Researcher: A methionine beside a proline sits in a loop at the heart of the site on our target, a DUF3347 domain-containing protein from Flavobacteriaceae.

The target sequence is MKTLFKTTVLMLAIASLVSCKNETKNDNKNSDSVTENAKTDGLTFNDDKVGKQFQHYIHLKTALVNSDFNEAQSGAKMLMENTGDADLKGMLSKISETTDIEVQRTIFSDVTEKMTDVVAASLSSGEVYKQFCPMAFNNKGGYWLSKEEEIRNPYFGNKMLKCGKVTETLK

The starting minibinder is QPPVDLKDLSPEEFFEVMEEYEELEDEELEEVLEELEEEYEAYKSPKYRKFLRFLRRLGFSEREIRLFAIWYIYVEYYLNQ

Predicted starting complex, target first:
């Protein structure tokens, strides 16, 4: 009984955080700040282009965490404009052209596979966490990358926000 | 006393129940899982056993495996039927 009450309170706190995002939705001033601040997050890359790519990857992931297909389209377009990899461009183009978040999430798992290799090859300082939820995609599992150890699941959003575990740290 | 009747729970309600399960001691959690496994005959499924082996290969703890097993039972036997 008291356990259920504590659970309910935690869910309300998560809802509060979602509400706060609405205030900043129209001000995408982050693109210039994020680009210039990529190295201030404790991450540096041998290739500055990879730093920009990873920032847009995180934008895309965060959109899926928030179940926001419009922002996922935006993040995918920005990442697509910053990569020369034809396979990655094809995946991101499909994400940018659909409003079906489950299709976006499915393709995002493939984008993560490519981005894992890109980040691992270029990361020169800091840590990137490869995270995993075994329940994603009808229990086949899904990976994502994060700047933080905290689990914020992009495949389920608020339905299972904390479903996951860090399985690898890229350094 | 966390519920073991998962029938008709929405995903949001099931998430709340899972948070209760996360606060259980290991013995209590094992008892909940055993009851669910028996009720839904999950232990007879090769797919379920493969899923558990997959989690062990990835290095999840037995406690984590039990929590994910309950998620599996909810998803495979309640939501997808």
């Amino acid at each position: 009984m008291k356990t259920l009450f504590k659970t309910t309170v935690l869910m309300l706190a998560i809802a509060s955080l979602v509400s706060c995002k609405n205030e900043t939705k129209n001000d995408n001033k982050n693109s210039d700040s994020v680009t210039e601040n990529a190295k201030t997050d404790g991450l540096t890359f041998n290739d500055d282009k990879v730093g920009k790519q990873f920032q847009h990857y995180i934008h895309l992931k965060t959109a899926l965490v928030n179940s926001d297909f419009n922002e996922a389209q935006s993040g995918a377009k920005m990442l697509m404009e910053n990569t020369g990899d034809a396979d990655l461009k094809g995946m991101l183009s499909k994400i940018s052209e659909t409003t079906d978040i489950e299709v976006q999430r499915t393709i995002f798992s493939d984008v993560t596979e490519k981005m894992t290799d890109v980040v691992a090859a270029s990361l020169s300082s800091g840590e990137v966490y490869k995270q995993f939820c075994p329940m994603a995609f009808n229990n086949k599992g899904g990976y994502w990358l994060s700047k933080e150890e905290e689990i914020r699941n992009p495949y389920f959003g608020n339905k299972m926000l904390k479903c996951g575990k860090v399985t690898e740290t890229l350094k | 006393q966390p519920p073991v009747d998962l029938k008709d729970l929405s995903p949001e309600e099931f998430f709340e129940v899972m948070e209760e399960y996360e606060e259980l001691e290991d013995e209590e959690l094992e008892e909940v899982l055993e009851e669910l496994e028996e009720e839904y005959e999950a232990y007879k499924s090769p797919k379920y056993r493969k899923f558990l082996r997959f989690l062990r290969r990835l290095g999840f703890s037995e406690r984590e495996i039990r929590l994910f097993a309950i998620w599996y039972i909810y998803v495979e036997y309640y939501l997808n039927q």

Modeller: That is the target's Met135, next to Pro134. Every structure and outcome here is computed, with no measurement behind it.

Researcher: The starting design is our working design. Its Phe51 rests on the target's Pro134, Met135 and Asn139, and its Phe54 on Phe132. What does Phe51→Leu + Phe54→Tyr do?

Modeller: The modelled interface deteriorates, and no reliable pose emerges. Leucine may cover the loop less well than a flat ring, but either substitution could be responsible.

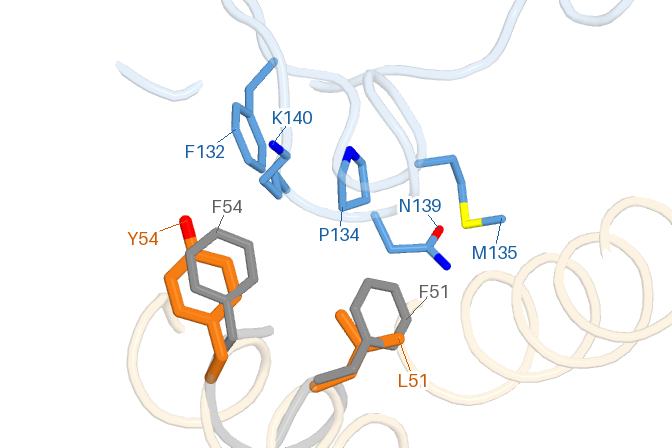
Phe51→Leu + Phe54→Tyr near the target's Phe132, Pro134 and Met135, with old side chains gray, new ones orange and target residues blue. Dashes in these pictures mark polar contacts in a single prediction; the description keeps to bonds found in a majority of the models.

Researcher: And Phe51→Ala + Glu76→Gln? The binder's Glu76 only grazes the target's Asn138 and Asn139.

Modeller: Computed binding goes down, with the binder's placement uncertain. Alanine removes the whole ring, a likelier cost than altering a marginal glutamate.

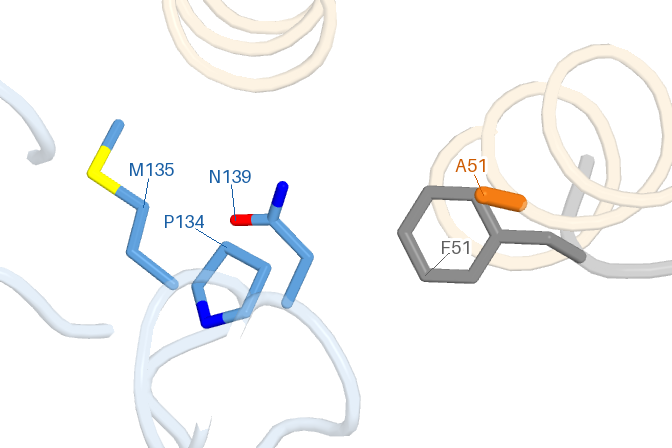
Phe51→Ala beside the target's Pro134, Met135 and Asn139.

Researcher: What about Phe51→Tyr + Glu64→Tyr? The binder's Glu64 forms a salt bridge with the target's Lys165.

Modeller: The calculation disfavors it and finds no dependable pose. A ring survives at 51, so the added hydroxyl or the missing charge pair could be to blame.

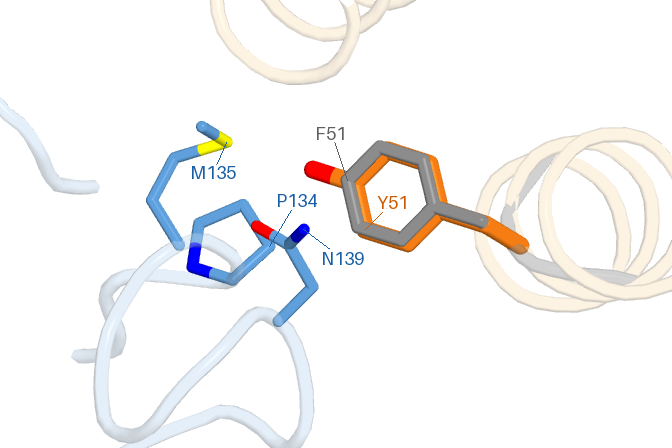
Phe51→Tyr against the target's Pro134, Met135 and Asn139.

Researcher: Take Phe15→Leu + Trp71→Phe + Tyr72→Leu + Glu76→Gln. On the target, Phe15 brushes Lys159, Trp71 lies against Met135 and Met160, and Tyr72 meets Asn139.

Modeller: Predicted affinity is lower, and the pose is unresolved even with Phe51 intact. Shrinking these aromatics plausibly strips away too much packing surface.

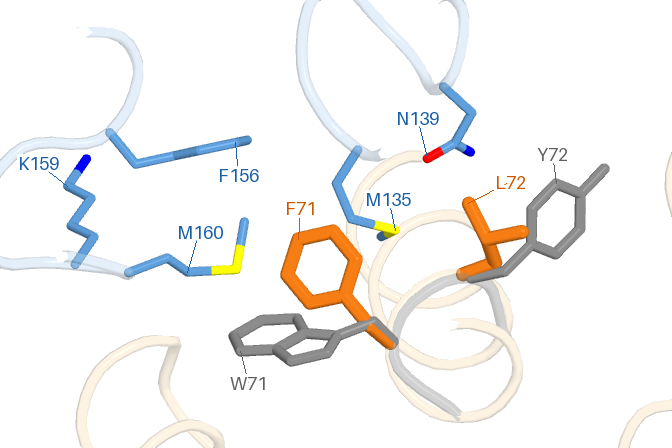
Trp71→Phe + Tyr72→Leu near the target's Met135, Asn139 and Met160.

Researcher: How about Phe15→Tyr + Phe51→Ile + Leu55→Ile + Phe60→Arg? Leu55 touches the target's Pro134, and Phe60 its Phe132 and Lys165.

Modeller: That is computed to be unfavorable, without a trustworthy pose. Branched isoleucines may fit the proline poorly, and arginine could repel Lys165.

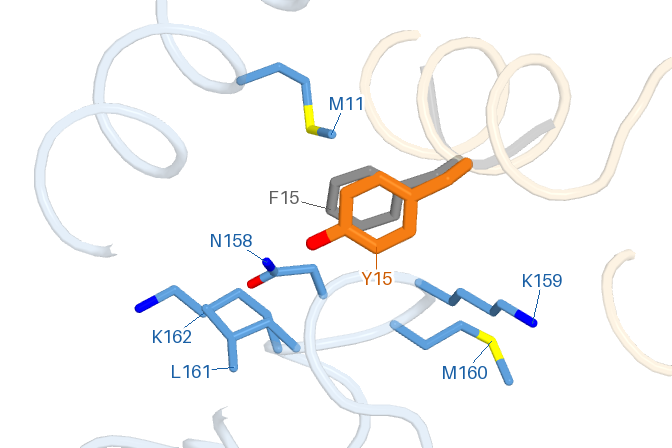
Phe15→Tyr beside the target's loop from Asn158 to Lys162.

Researcher: Consider Glu16→Phe + Phe51→Gln + Tyr72→Leu + Glu76→Asp. The binder's Glu16 leans on the target's Thr7.

Modeller: Computed binding falls, and the placement is doubtful. A polar amide at 51 probably suits the nonpolar proline and methionine poorly, though the other substitutions may contribute.

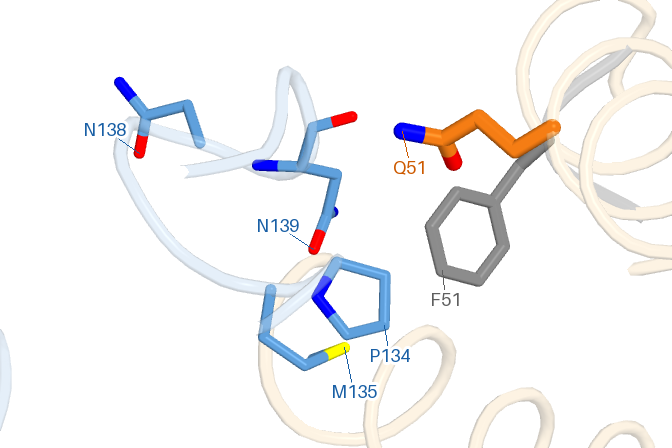
Phe51→Gln near the target's Pro134, Met135 and Asn139.

Researcher: And Glu16→Asp + Glu23→Lys + Phe51→Val + Glu76→Asn? Glu23 hardly reaches the target's Lys6.

Modeller: The modelled interface gets worse, with no convincing pose. Valine is hydrophobic but perhaps too short to replace the ring.

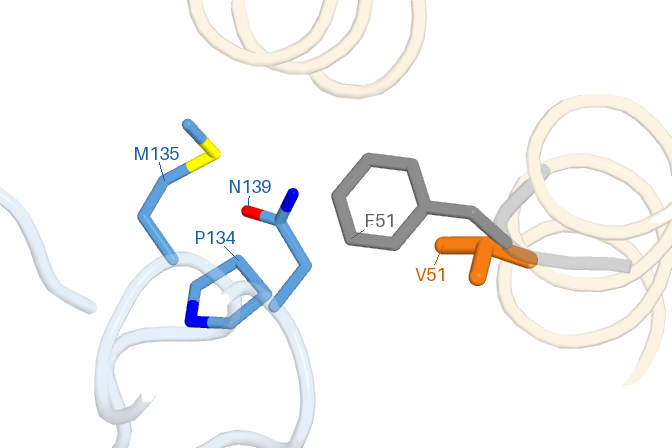
Phe51→Val facing the target's Pro134, Met135 and Asn139.

Researcher: Then Phe60→Tyr + Trp71→Arg + Val75→Tyr + Tyr78→Phe? Val75 contacts the target's Met135, while Tyr78 has no steady partner.

Modeller: Predicted affinity is much higher, and this becomes the working design. In a shifted pose, Tyr75 spans the target's Met135, Phe156 and Met160, and Arg71 lies along Met160 and Cys163. Tyr60 keeps Lys165, though it and Phe54 leave Phe132, and Phe78 stays free. The binder's Lys47 gains a hydrogen bond to Asn138, while Pro11 reaches Asn158 and Leu79 reaches Lys159. A large ring at 75 may fill hydrophobic space that valine cannot, but its share is not isolated.

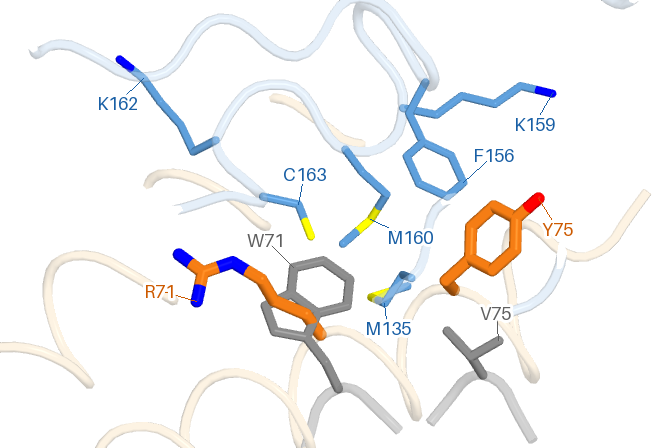
Trp71→Arg + Val75→Tyr among the target's Met135, Phe156, Met160 and Cys163.

Researcher: From there, what of Pro11→Lys + Phe15→Trp + Phe54→Val + Arg71→Asp? On the target, Pro11 now touches Asn158 and Lys159, Phe15 touches Lys162, and Phe54 touches Pro134 and Lys140.

Modeller: Computed binding drops sharply. The pose moves, Val54 loses steady contact and Asp71 only skims the surface. The Lys47 hydrogen bond and Glu64 salt bridge both vanish. Lys11 bonds to the backbone of the target's Asn158, Trp15 meets Leu161 and Lys162, and the binder's Glu22 pairs with Lys165, but these gains apparently cannot offset the losses.

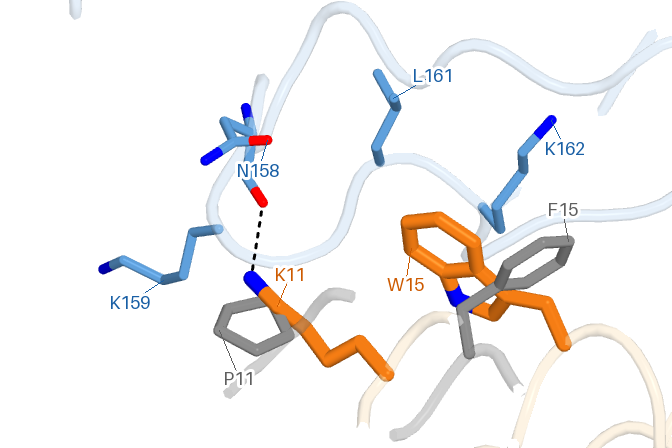
Pro11→Lys + Phe15→Trp near the target's Asn158, Lys159, Leu161 and Lys162.

Researcher: What about Phe15→Gln + Tyr72→Trp? Phe15 rests on the target's Lys162, and Tyr72 now just grazes Met135 and Asn139.

Modeller: The calculation favors it, making it the new working design. Gln15 keeps Lys162, Trp72 packs against Met135, and a pose shift brings the binder's Pro3 onto the target's Leu10. The broader indole may cover methionine better, while glutamine may suit a lysine neighbor. Either could explain the gain.

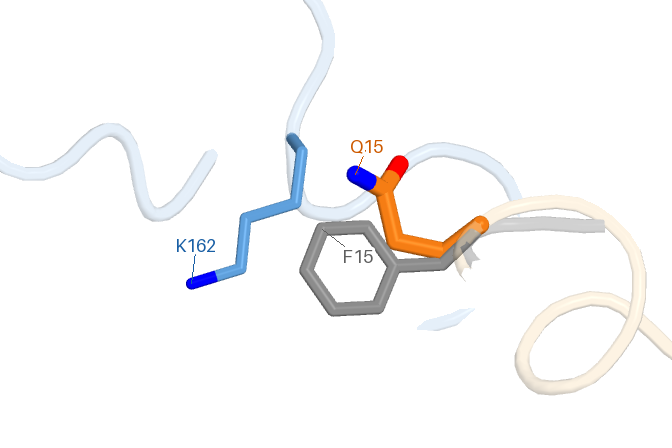
Phe15→Gln beside the target's Lys162.

Researcher: Suppose Glu41→Gly + Tyr60→Phe + Glu62→Pro + Trp72→Phe. Neither glutamate has a steady partner, while Tyr60 holds the target's Lys165 and Trp72 its Met135.

Modeller: Predicted affinity is about the same, so the working design stays. Phe60 regains the target's Phe132, Phe72 trades Met135 for Asn139, and Pro3 leaves Leu10. Gains and losses may cancel.

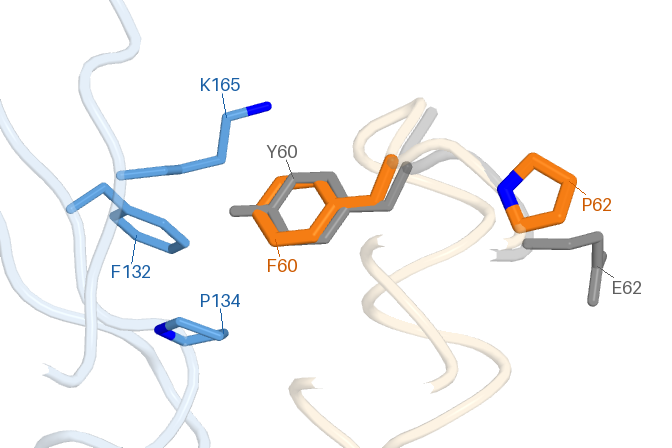
Tyr60→Phe + Glu62→Pro with the target's Phe132, Pro134 and Lys165.

Researcher: And Tyr43→Leu + Ser45→Asn, at binder loop positions without steady target contact?

Modeller: Computed binding holds level. The new residues also stay clear of the target, which probably explains it, although the pose shifts and the binder's Tyr74 slips off Met160.

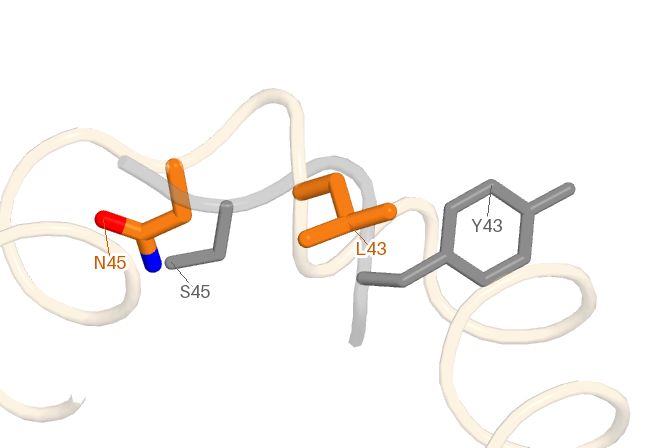
Tyr43→Leu + Ser45→Asn, with no target residue near enough to draw.

Researcher: How does Pro3→Leu + Glu13→Val fare? Pro3 sits on the target's Thr7 and Leu10, and Glu13 brushes Ile14.

Modeller: The modelled interface is no better or worse. Neither replacement keeps a steady contact, suggesting that these touches on the target's helix add little.

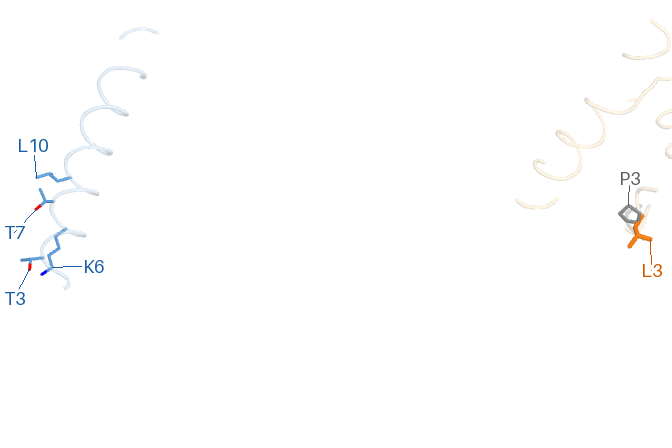
Pro3→Leu near the target's Thr7 and Leu10.

Researcher: What of Pro2→Leu + Pro3→Val + Phe68→Val + Arg71→Trp? Pro2 is free, Phe68 covers the target's Pro134, Cys163 and Gly164, and Arg71 meets Met160 and Cys163.

Modeller: Predicted affinity barely changes. Val68 retains little contact and Val3 none that lasts, but Leu2 reaches the target's Lys6. Trp71 packs on Met160, Lys162 and Cys163, and Gln15 hydrogen-bonds to the nearby target backbone. Arginine therefore seems dispensable at 71 when another large side chain is there.

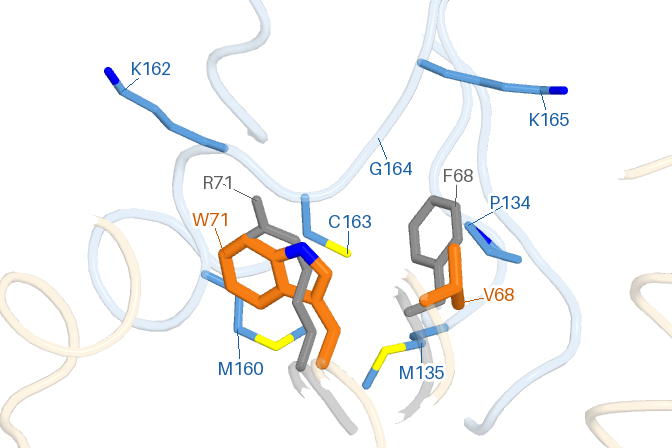
Phe68→Val + Arg71→Trp near the target's Pro134, Met160, Lys162 and Cys163.

Researcher: Take Glu12→Met + Lys47→Leu + Phe51→Met + Glu64→Val. Glu12 grazes the target's Asn158, Lys47 bonds to Asn138, Phe51 covers the Pro134 loop, and Glu64 pairs with Lys165.

Modeller: This candidate is strongly disfavored by the calculation, and no credible pose remains. It removes the ring, the hydrogen bond and the salt bridge together, probably more than the interface can absorb.

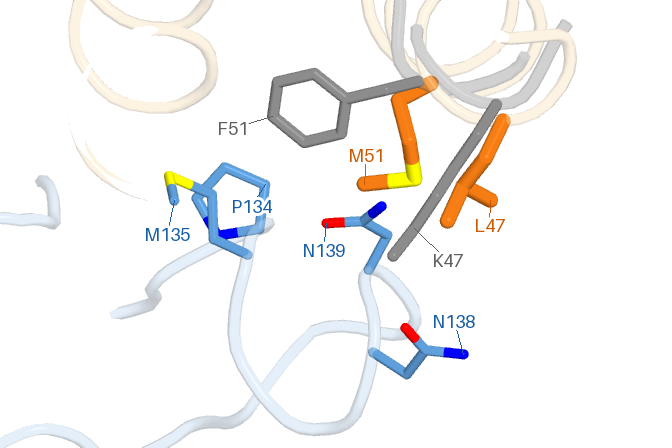
Lys47→Leu + Phe51→Met beside the target's Pro134, Met135, Asn138 and Asn139.

Researcher: And Glu25→Ser + Phe68→Glu? Glu25 has no steady partner, and Phe68 lies over the target's Pro134, Cys163 and Gly164.

Modeller: Computed binding is essentially unchanged. Glu68 makes only faint contact, but the binder's Phe14 reaches Met160, Tyr60 reaches Pro134 and Arg71 reaches Met135. Those neighbors may compensate.

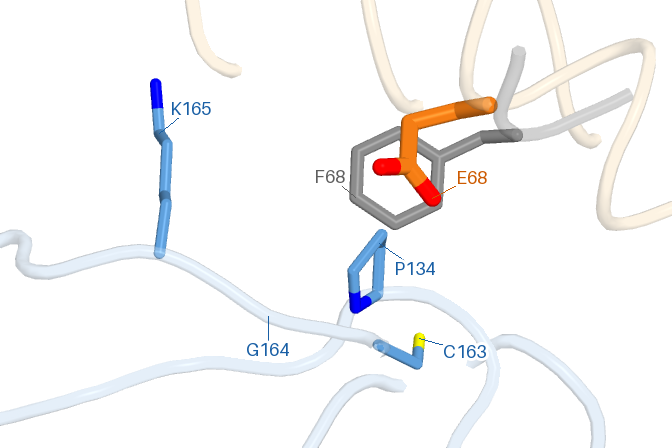
Phe68→Glu near the target's Pro134, Cys163 and Gly164.

Researcher: Which design comes out best overall?

Modeller: The working design with Phe15→Gln + Phe60→Tyr + Trp71→Arg + Tyr72→Trp + Val75→Tyr + Tyr78→Phe. Its interface is confidently modelled, and its predicted affinity is far above the start's.

Its sequence is QPPVDLKDLSPEEFQEVMEEYEELEDEELEEVLEELEEEYEAYKSPKYRKFLRFLRRLGYSEREIRLFAIRWIYYEYFLNQ

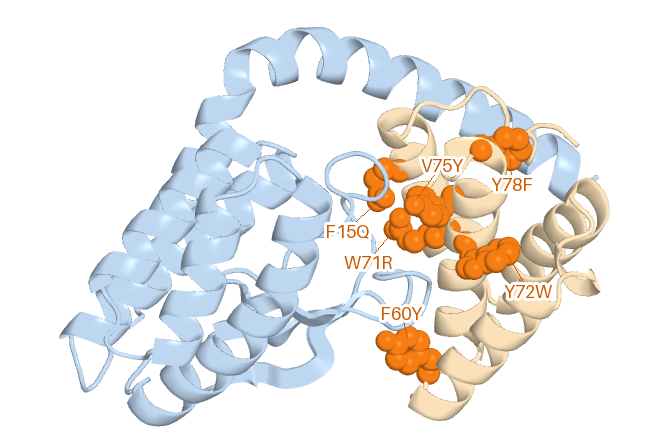
The final complex, with the target pale blue, the binder pale orange and side chains that differ from the start as orange spheres.

Researcher: So what does this target want from a binder?

Modeller: The predictions favor broad packing over its Pro134, Met135, Phe156 and Met160. On the binder, that means phenylalanine at 51, tyrosine at 75, an aromatic at 72 and a large side chain, arginine or tryptophan, at 71. They also favor keeping Lys47 for the target's Asn138, Glu64 and an aromatic at 60 for Lys165, and glutamine at 15 beside Lys162. Binder positions 3, 43, 45 and 68 look tolerant.

Avoid replacing Phe51, since every candidate that does so loses a reliable pose. Also avoid shortening 54 and 71 together or stripping out the polar anchors. Because substitutions always come in groups, each single-position preference remains an inference.